Researcher: The target is a bacterial acylphosphatase, and the binder is a nanobody, numbered sequentially along its chain.

Target: MADREAHVIVSGRVQGVWFRASTKEAADRVGARGWVRNLPDGRVEALIQGSEEQVRAVIDFMKVGPPGARVEDIQVVWKEPDQVYDSFSITYA

Starting nanobody: QVQLQESGGGLVQPGGSLRLSCAASGSISDDVPLGWYRQPPGKQREWVATIYSEILPMYADSVKGRFAISRDNAKNTVYLQMNDLKPEDTAVYYCNAKEIGGESWGQGTQVTVSS

Where is the site?

Modeller: It spans two target helices, carrying Glu25 to Val30 and Glu53 to Val64, the Gly65 to Arg70 loop, and the strand that follows. All structures and binding outcomes here are computational estimates, and none has been measured. Each mutant is compared with the baseline, the best design so far.

Researcher: What verdict would you give the binder mutations p.Ser53Leu and p.Ile100His?

Modeller: Very unfavourable; predicted binding falls sharply. CDR2's Ser53 originally grazes target Ala57 and Asp60, while CDR3's Ile100 rests against target Lys63 and Glu72. The mutant has no reliable placement, so crowding by leucine or polarity from histidine are only guesses.

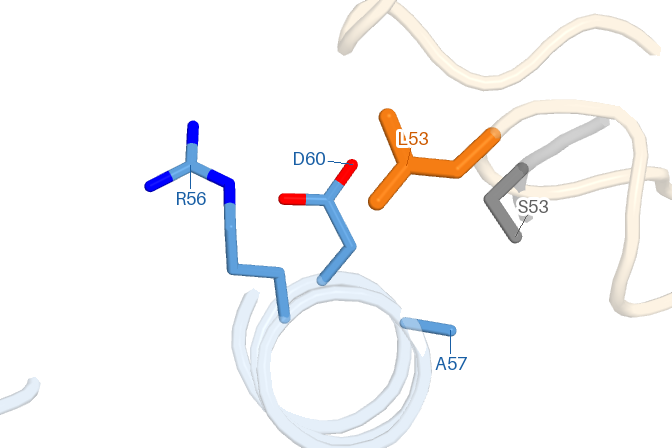
Binder p.Ser53Leu near target Arg56, Ala57 and Asp60, with the old side chain gray, the new one orange and target residues blue. These views use one predicted model apiece and draw its polar contacts as dashes; the text goes by what most predictions agree on, which may be fewer bonds.

Researcher: Would p.Tyr52Met with p.Ile100Phe be a gain or a loss?

Modeller: A large predicted loss. CDR2's Tyr52 lies against target Phe61 and Val64 and hydrogen-bonds to the Gly65 backbone. Methionine lacks both ring and hydroxyl, but with Ile100 also replaced and no dependable complex, the cause is uncertain.

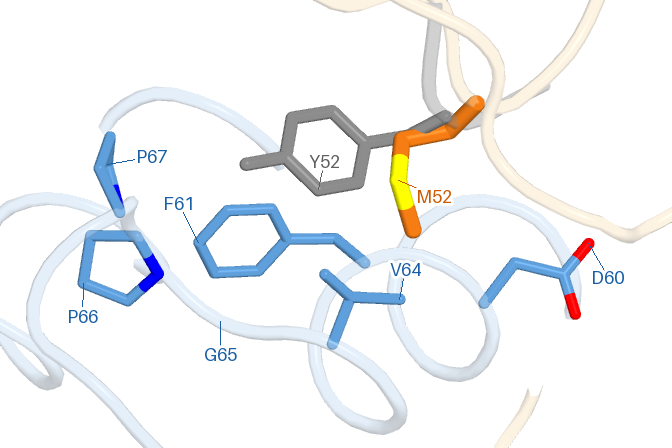
Binder p.Tyr52Met near target Phe61, Val64 and Gly65.

Researcher: Does the p.Pro33Val, p.Met58Lys mutant hold the target more tightly?

Modeller: Seemingly not; its predicted grip stays similar. In CDR1, valine keeps proline's contact with target Val64. In CDR2, lysine trades methionine's packing against target Glu25 and Phe61 for a Glu25 salt bridge, perhaps an even exchange. The baseline stands.

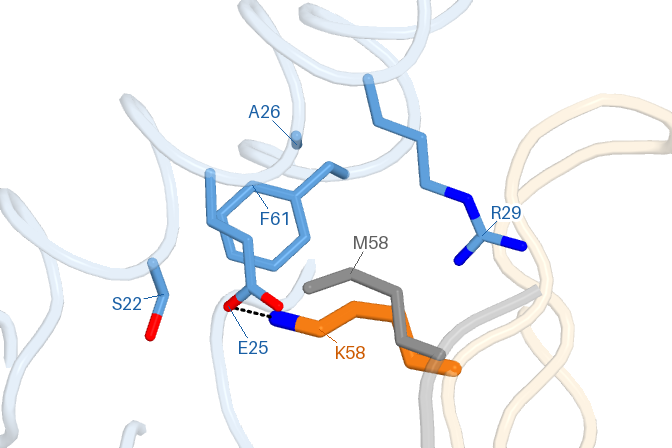
Binder p.Met58Lys near target Glu25 and Phe61.

Researcher: What is your verdict on p.Pro33Ile with p.Lys98Tyr?

Modeller: Unfavourable; modelled binding goes down. Both positions still touch target Val64, and isoleucine also reaches Asp60. CDR3's Lys98 hydrogen-bonds to the target Pro67 backbone, whereas tyrosine bonds to those of Lys63 and Val71. Binder Gly101 loses its backbone pairing with Val71, which may outweigh the additions.

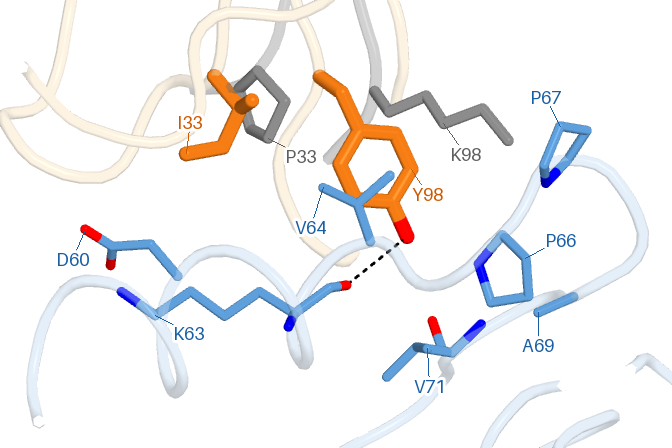
Binder p.Lys98Tyr and p.Pro33Ile near target Asp60, Lys63, Val64, Pro67 and Val71.

Researcher: Is p.Asp31Asn with p.Ser53Gly a gain or a loss?

Modeller: A heavy loss in the predictions. CDR1's Asp31 forms a salt bridge with target Lys63, despite sitting near the like-charged Asp60. Neutral asparagine removes the repulsion but also the bridge, which may matter more. Gly53 only brushes Asp60, and binder Ile55 loses contact with target Glu53.

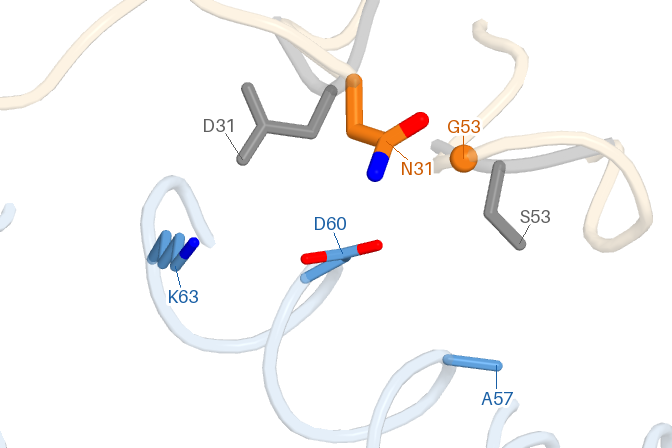
Binder p.Asp31Asn and p.Ser53Gly near target Ala57, Asp60 and Lys63.

Researcher: Do p.Leu56Asn and p.Lys98Val tighten the hold?

Modeller: Seemingly not; the modelled grip loosens greatly, leaving no trustworthy pose. CDR2's Leu56 nestles against target Ala26, Arg29 and Val30, a largely nonpolar patch that probably suits asparagine poorly. Valine also cannot supply Lys98's side-chain hydrogen bond.

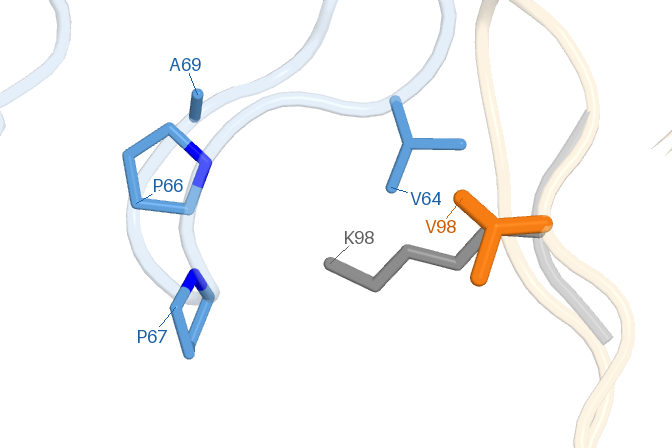
Binder p.Lys98Val near target Val64, Pro66, Pro67 and Ala69.

Researcher: How would you judge p.Tyr52Phe with p.Leu56Val?

Modeller: Unfavourable; computed binding drops steeply. These conservative mutations remove the hydroxyl available to target Gly65 and shorten the side chain facing Ala26 and Val30. Either could matter, but the mutant's placement is too uncertain to tell.

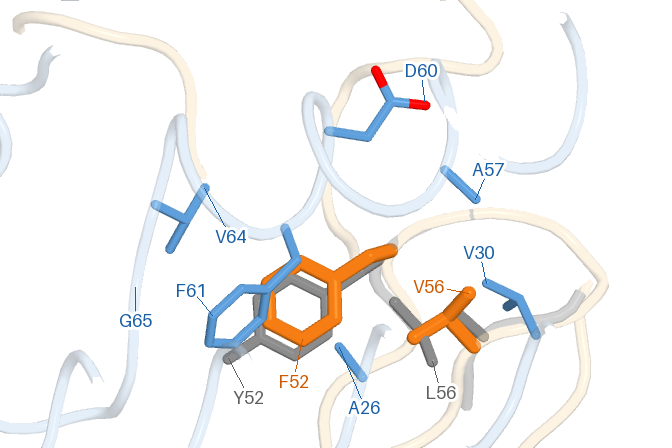
Binder p.Tyr52Phe and p.Leu56Val near target Ala26, Val30, Phe61, Val64 and Gly65.

Researcher: Gain or loss for p.Met58Arg with p.Lys98Trp?

Modeller: A large predicted loss, without a credible complex. Arginine replaces the methionine beside target Glu25 and Phe61, and tryptophan replaces the lysine reaching Pro67. Since lysine at 58 appears tolerated, positive charge alone is an unlikely explanation; bulk at either position is possible.

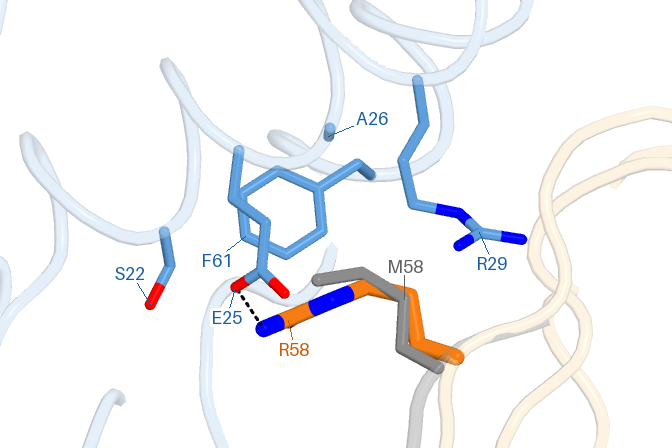
Binder p.Met58Arg near target Glu25, Arg29 and Phe61.

Researcher: Does the p.Met58Tyr, p.Gly101Asp mutant hold on more tightly?

Modeller: Seemingly not; its predicted grip is far weaker, and its position unresolved. Tyrosine puts a rigid ring where flexible methionine meets target Glu25 and Phe61. CDR3's Gly101 makes backbone hydrogen bonds with target Arg70 and Val71, and aspartate there might be repelled by nearby Glu72.

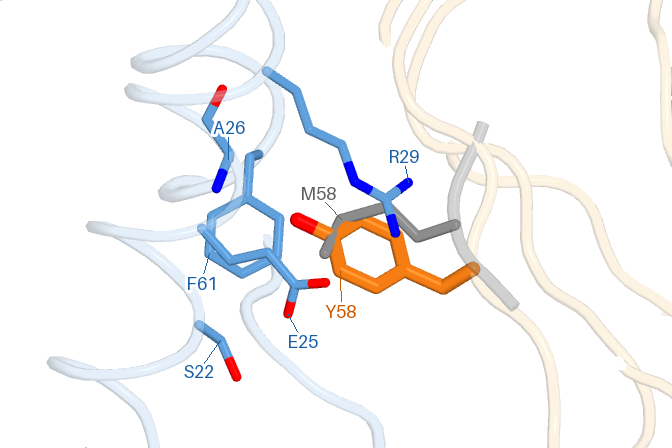
Binder p.Met58Tyr near target Glu25, Ala26 and Phe61.

Researcher: What verdict do p.Asp30Ser and p.Glu99Arg get?

Modeller: Favourable; predicted binding goes up, and this becomes the baseline. CDR1 position 30 has no persistent target contact either way, and CDR3 position 99 only skims target Val64. Binder Asp31 no longer sits close to target Asp60. Shedding negative charge may help near this acidic surface, though direct contacts explain little.

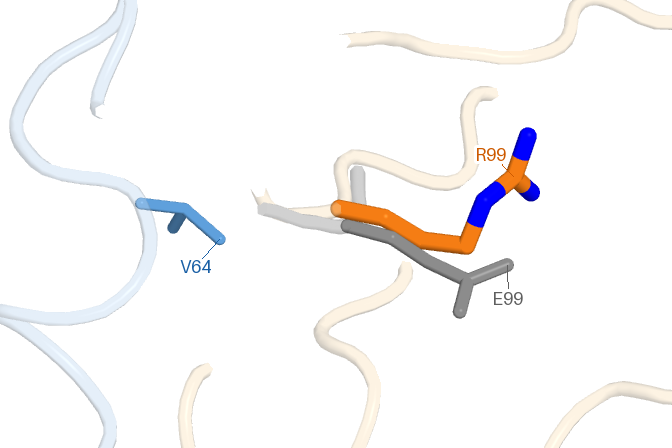
Binder p.Glu99Arg near target Val64.

Researcher: Would p.Tyr52Phe with p.Ile100Glu gain or lose?

Modeller: It loses, by the predictions. Phenylalanine still meets target Phe61 and Val64 but drops the Gly65 hydrogen bond. Glutamate gives up isoleucine's contact with target Glu72, plausibly through charge repulsion. Binder Lys98 also loses its backbone partners, target Pro66 and Pro67.

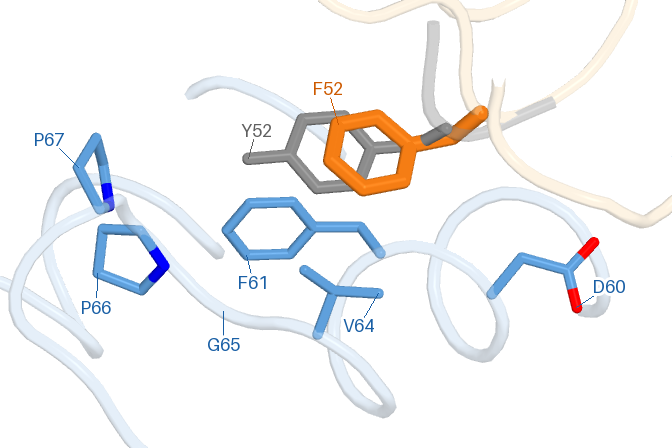
Binder p.Tyr52Phe near target Phe61, Val64 and Gly65.

Researcher: Is the hold tighter with p.Val32Ala and p.Pro33Gly?

Modeller: Seemingly yes, as modelled, and both mutations join the baseline. CDR1 position 32 stays off the target, and glycine touches target Val64 more lightly than proline. Meanwhile binder Tyr52 gains packing against target Gly65, and Ile100 against Lys63 and Val71. A slimmer CDR1 may let its neighbours settle closer.

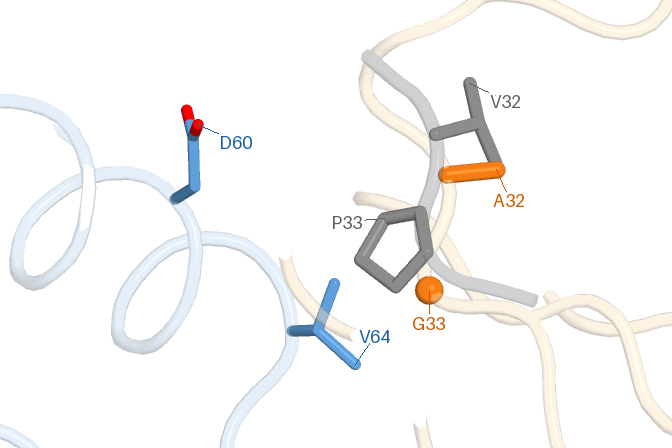
Binder p.Pro33Gly and p.Val32Ala near target Asp60 and Val64.

Researcher: Your verdict on p.Ser53Thr with p.Gly101Arg?

Modeller: Unfavourable; expected binding declines. Threonine presses on target Ala57 and Asp60, which serine only grazes. Arginine keeps the backbone pairing with target Val71 and adds packing and a hydrogen bond at Glu72. However, binder Ile100 leaves target Lys63, and binder framework Lys64 loses a salt bridge with target Glu25, so the local gains may carry costs elsewhere.

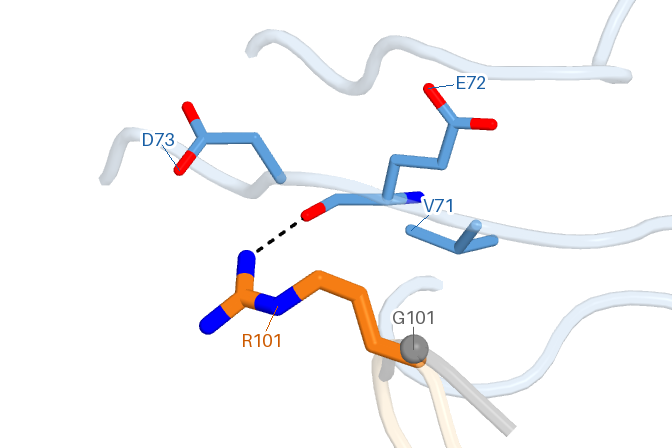
Binder p.Gly101Arg near target Val71, Glu72 and Asp73.

Researcher: Are p.Tyr52Trp and p.Gly102Gln a gain or a loss?

Modeller: A large computed loss. Tryptophan covers target Asp60, Phe61 and Val64 but abandons Gly65. In CDR3, glutamine loses glycine's faint contact with target Arg70. The hydrogen bonds from binder Lys98 to target Pro66 and Pro67 disappear, as does Gly101's pairing with target Val71.

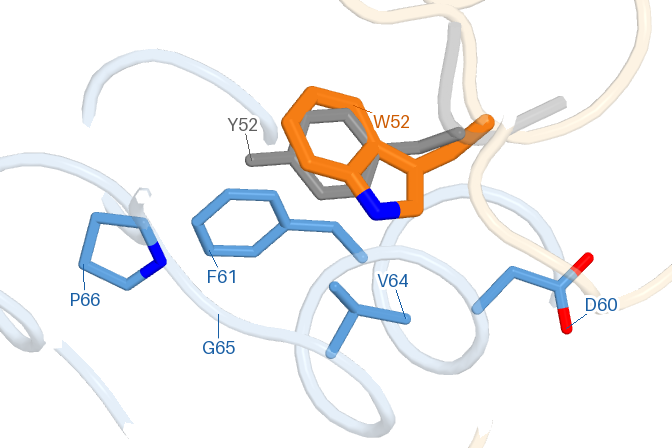
Binder p.Tyr52Trp near target Asp60, Phe61, Val64 and Gly65.

Researcher: Does p.Tyr52Trp with p.Ser53His grip more tightly?

Modeller: Seemingly not; the predicted hold is much looser. Tryptophan now hydrogen-bonds to the target Asp60 backbone instead of Gly65, and histidine leans on Ala57. Binder Lys98 again loses target Pro66 and Pro67. That recurs in every placed mutant lacking Tyr52, suggesting the tyrosine helps seat this target loop.

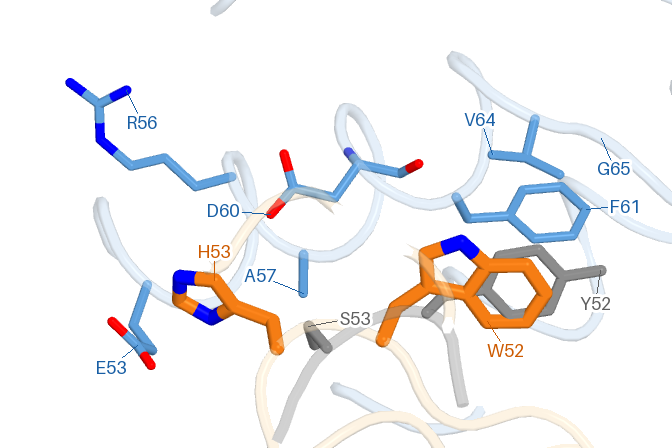
Binder p.Tyr52Trp and p.Ser53His near target Ala57, Asp60, Phe61, Val64 and Gly65.

Researcher: What verdict would you give p.Gly33Ala with p.Arg99Phe?

Modeller: Favourable; predicted binding rises, and both are kept. Alanine, like glycine, just brushes target Val64, and phenylalanine now does too, where arginine has no lasting contact. Binder Ser53 settles against target Asp60, while Ile100 loses Val71 and Ile74. Alanine may steady CDR1, but these contacts do not clearly explain the improvement.

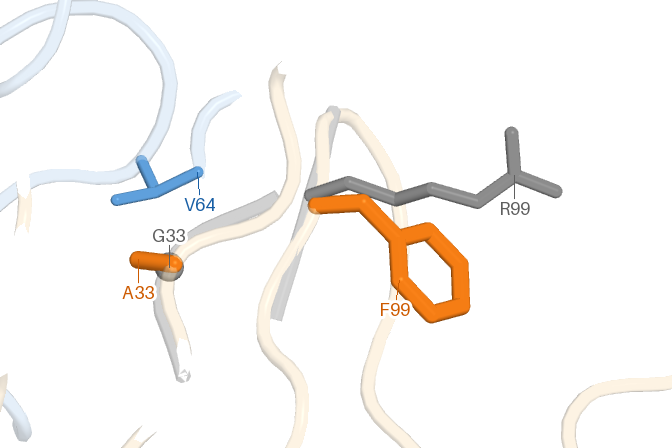
Binder p.Gly33Ala and p.Arg99Phe near target Val64.

Researcher: Which design is best overall?

Modeller: That last mutant, predicted to bind far better than the start, with a confidently modelled interface. It carries p.Asp30Ser, p.Val32Ala, p.Pro33Ala and p.Glu99Phe.

Final nanobody: QVQLQESGGGLVQPGGSLRLSCAASGSISSDAALGWYRQPPGKQREWVATIYSEILPMYADSVKGRFAISRDNAKNTVYLQMNDLKPEDTAVYYCNAKFIGGESWGQGTQVTVSS

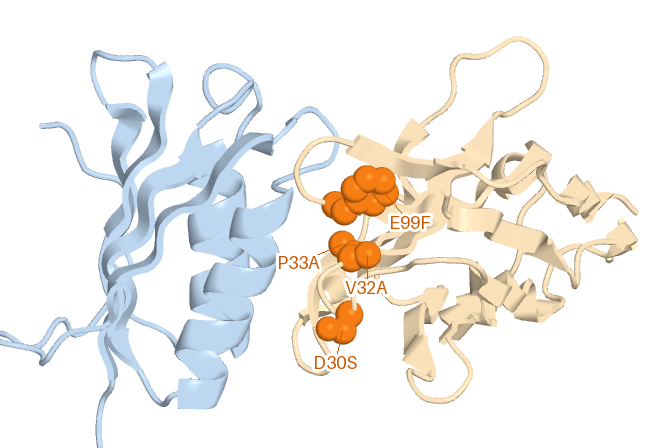
The final complex, with the target pale blue, the binder pale orange and side chains that differ from the start as orange spheres.

Researcher: So what does this target want from a binder?

Modeller: The predictions favour keeping the core and tuning its edges. Binder Tyr52 supplies a ring for target Phe61 and Val64 and a hydroxyl for Gly65. Nonpolar Ile55, Leu56 and Met58 cover the target helices, and framework Trp47 meets target Pro67. Binder Lys98 hydrogen-bonds to the target loop backbone, Ile100 lies against target Lys63 and Glu72, and Gly101 pairs with target Val71. Salt bridges join binder Asp31 to target Lys63, and binder Lys64 to target Glu25.

At the edges, they favour small residues at binder positions 32 and 33, serine at 53, and no negative charge at 30 and 99. They disfavour replacing Tyr52, Leu56, Lys98, Ile100 or Gly101, or neutralising Asp31, even where new contacts appear. Every mutation comes paired with another, so these single-position preferences remain inferences.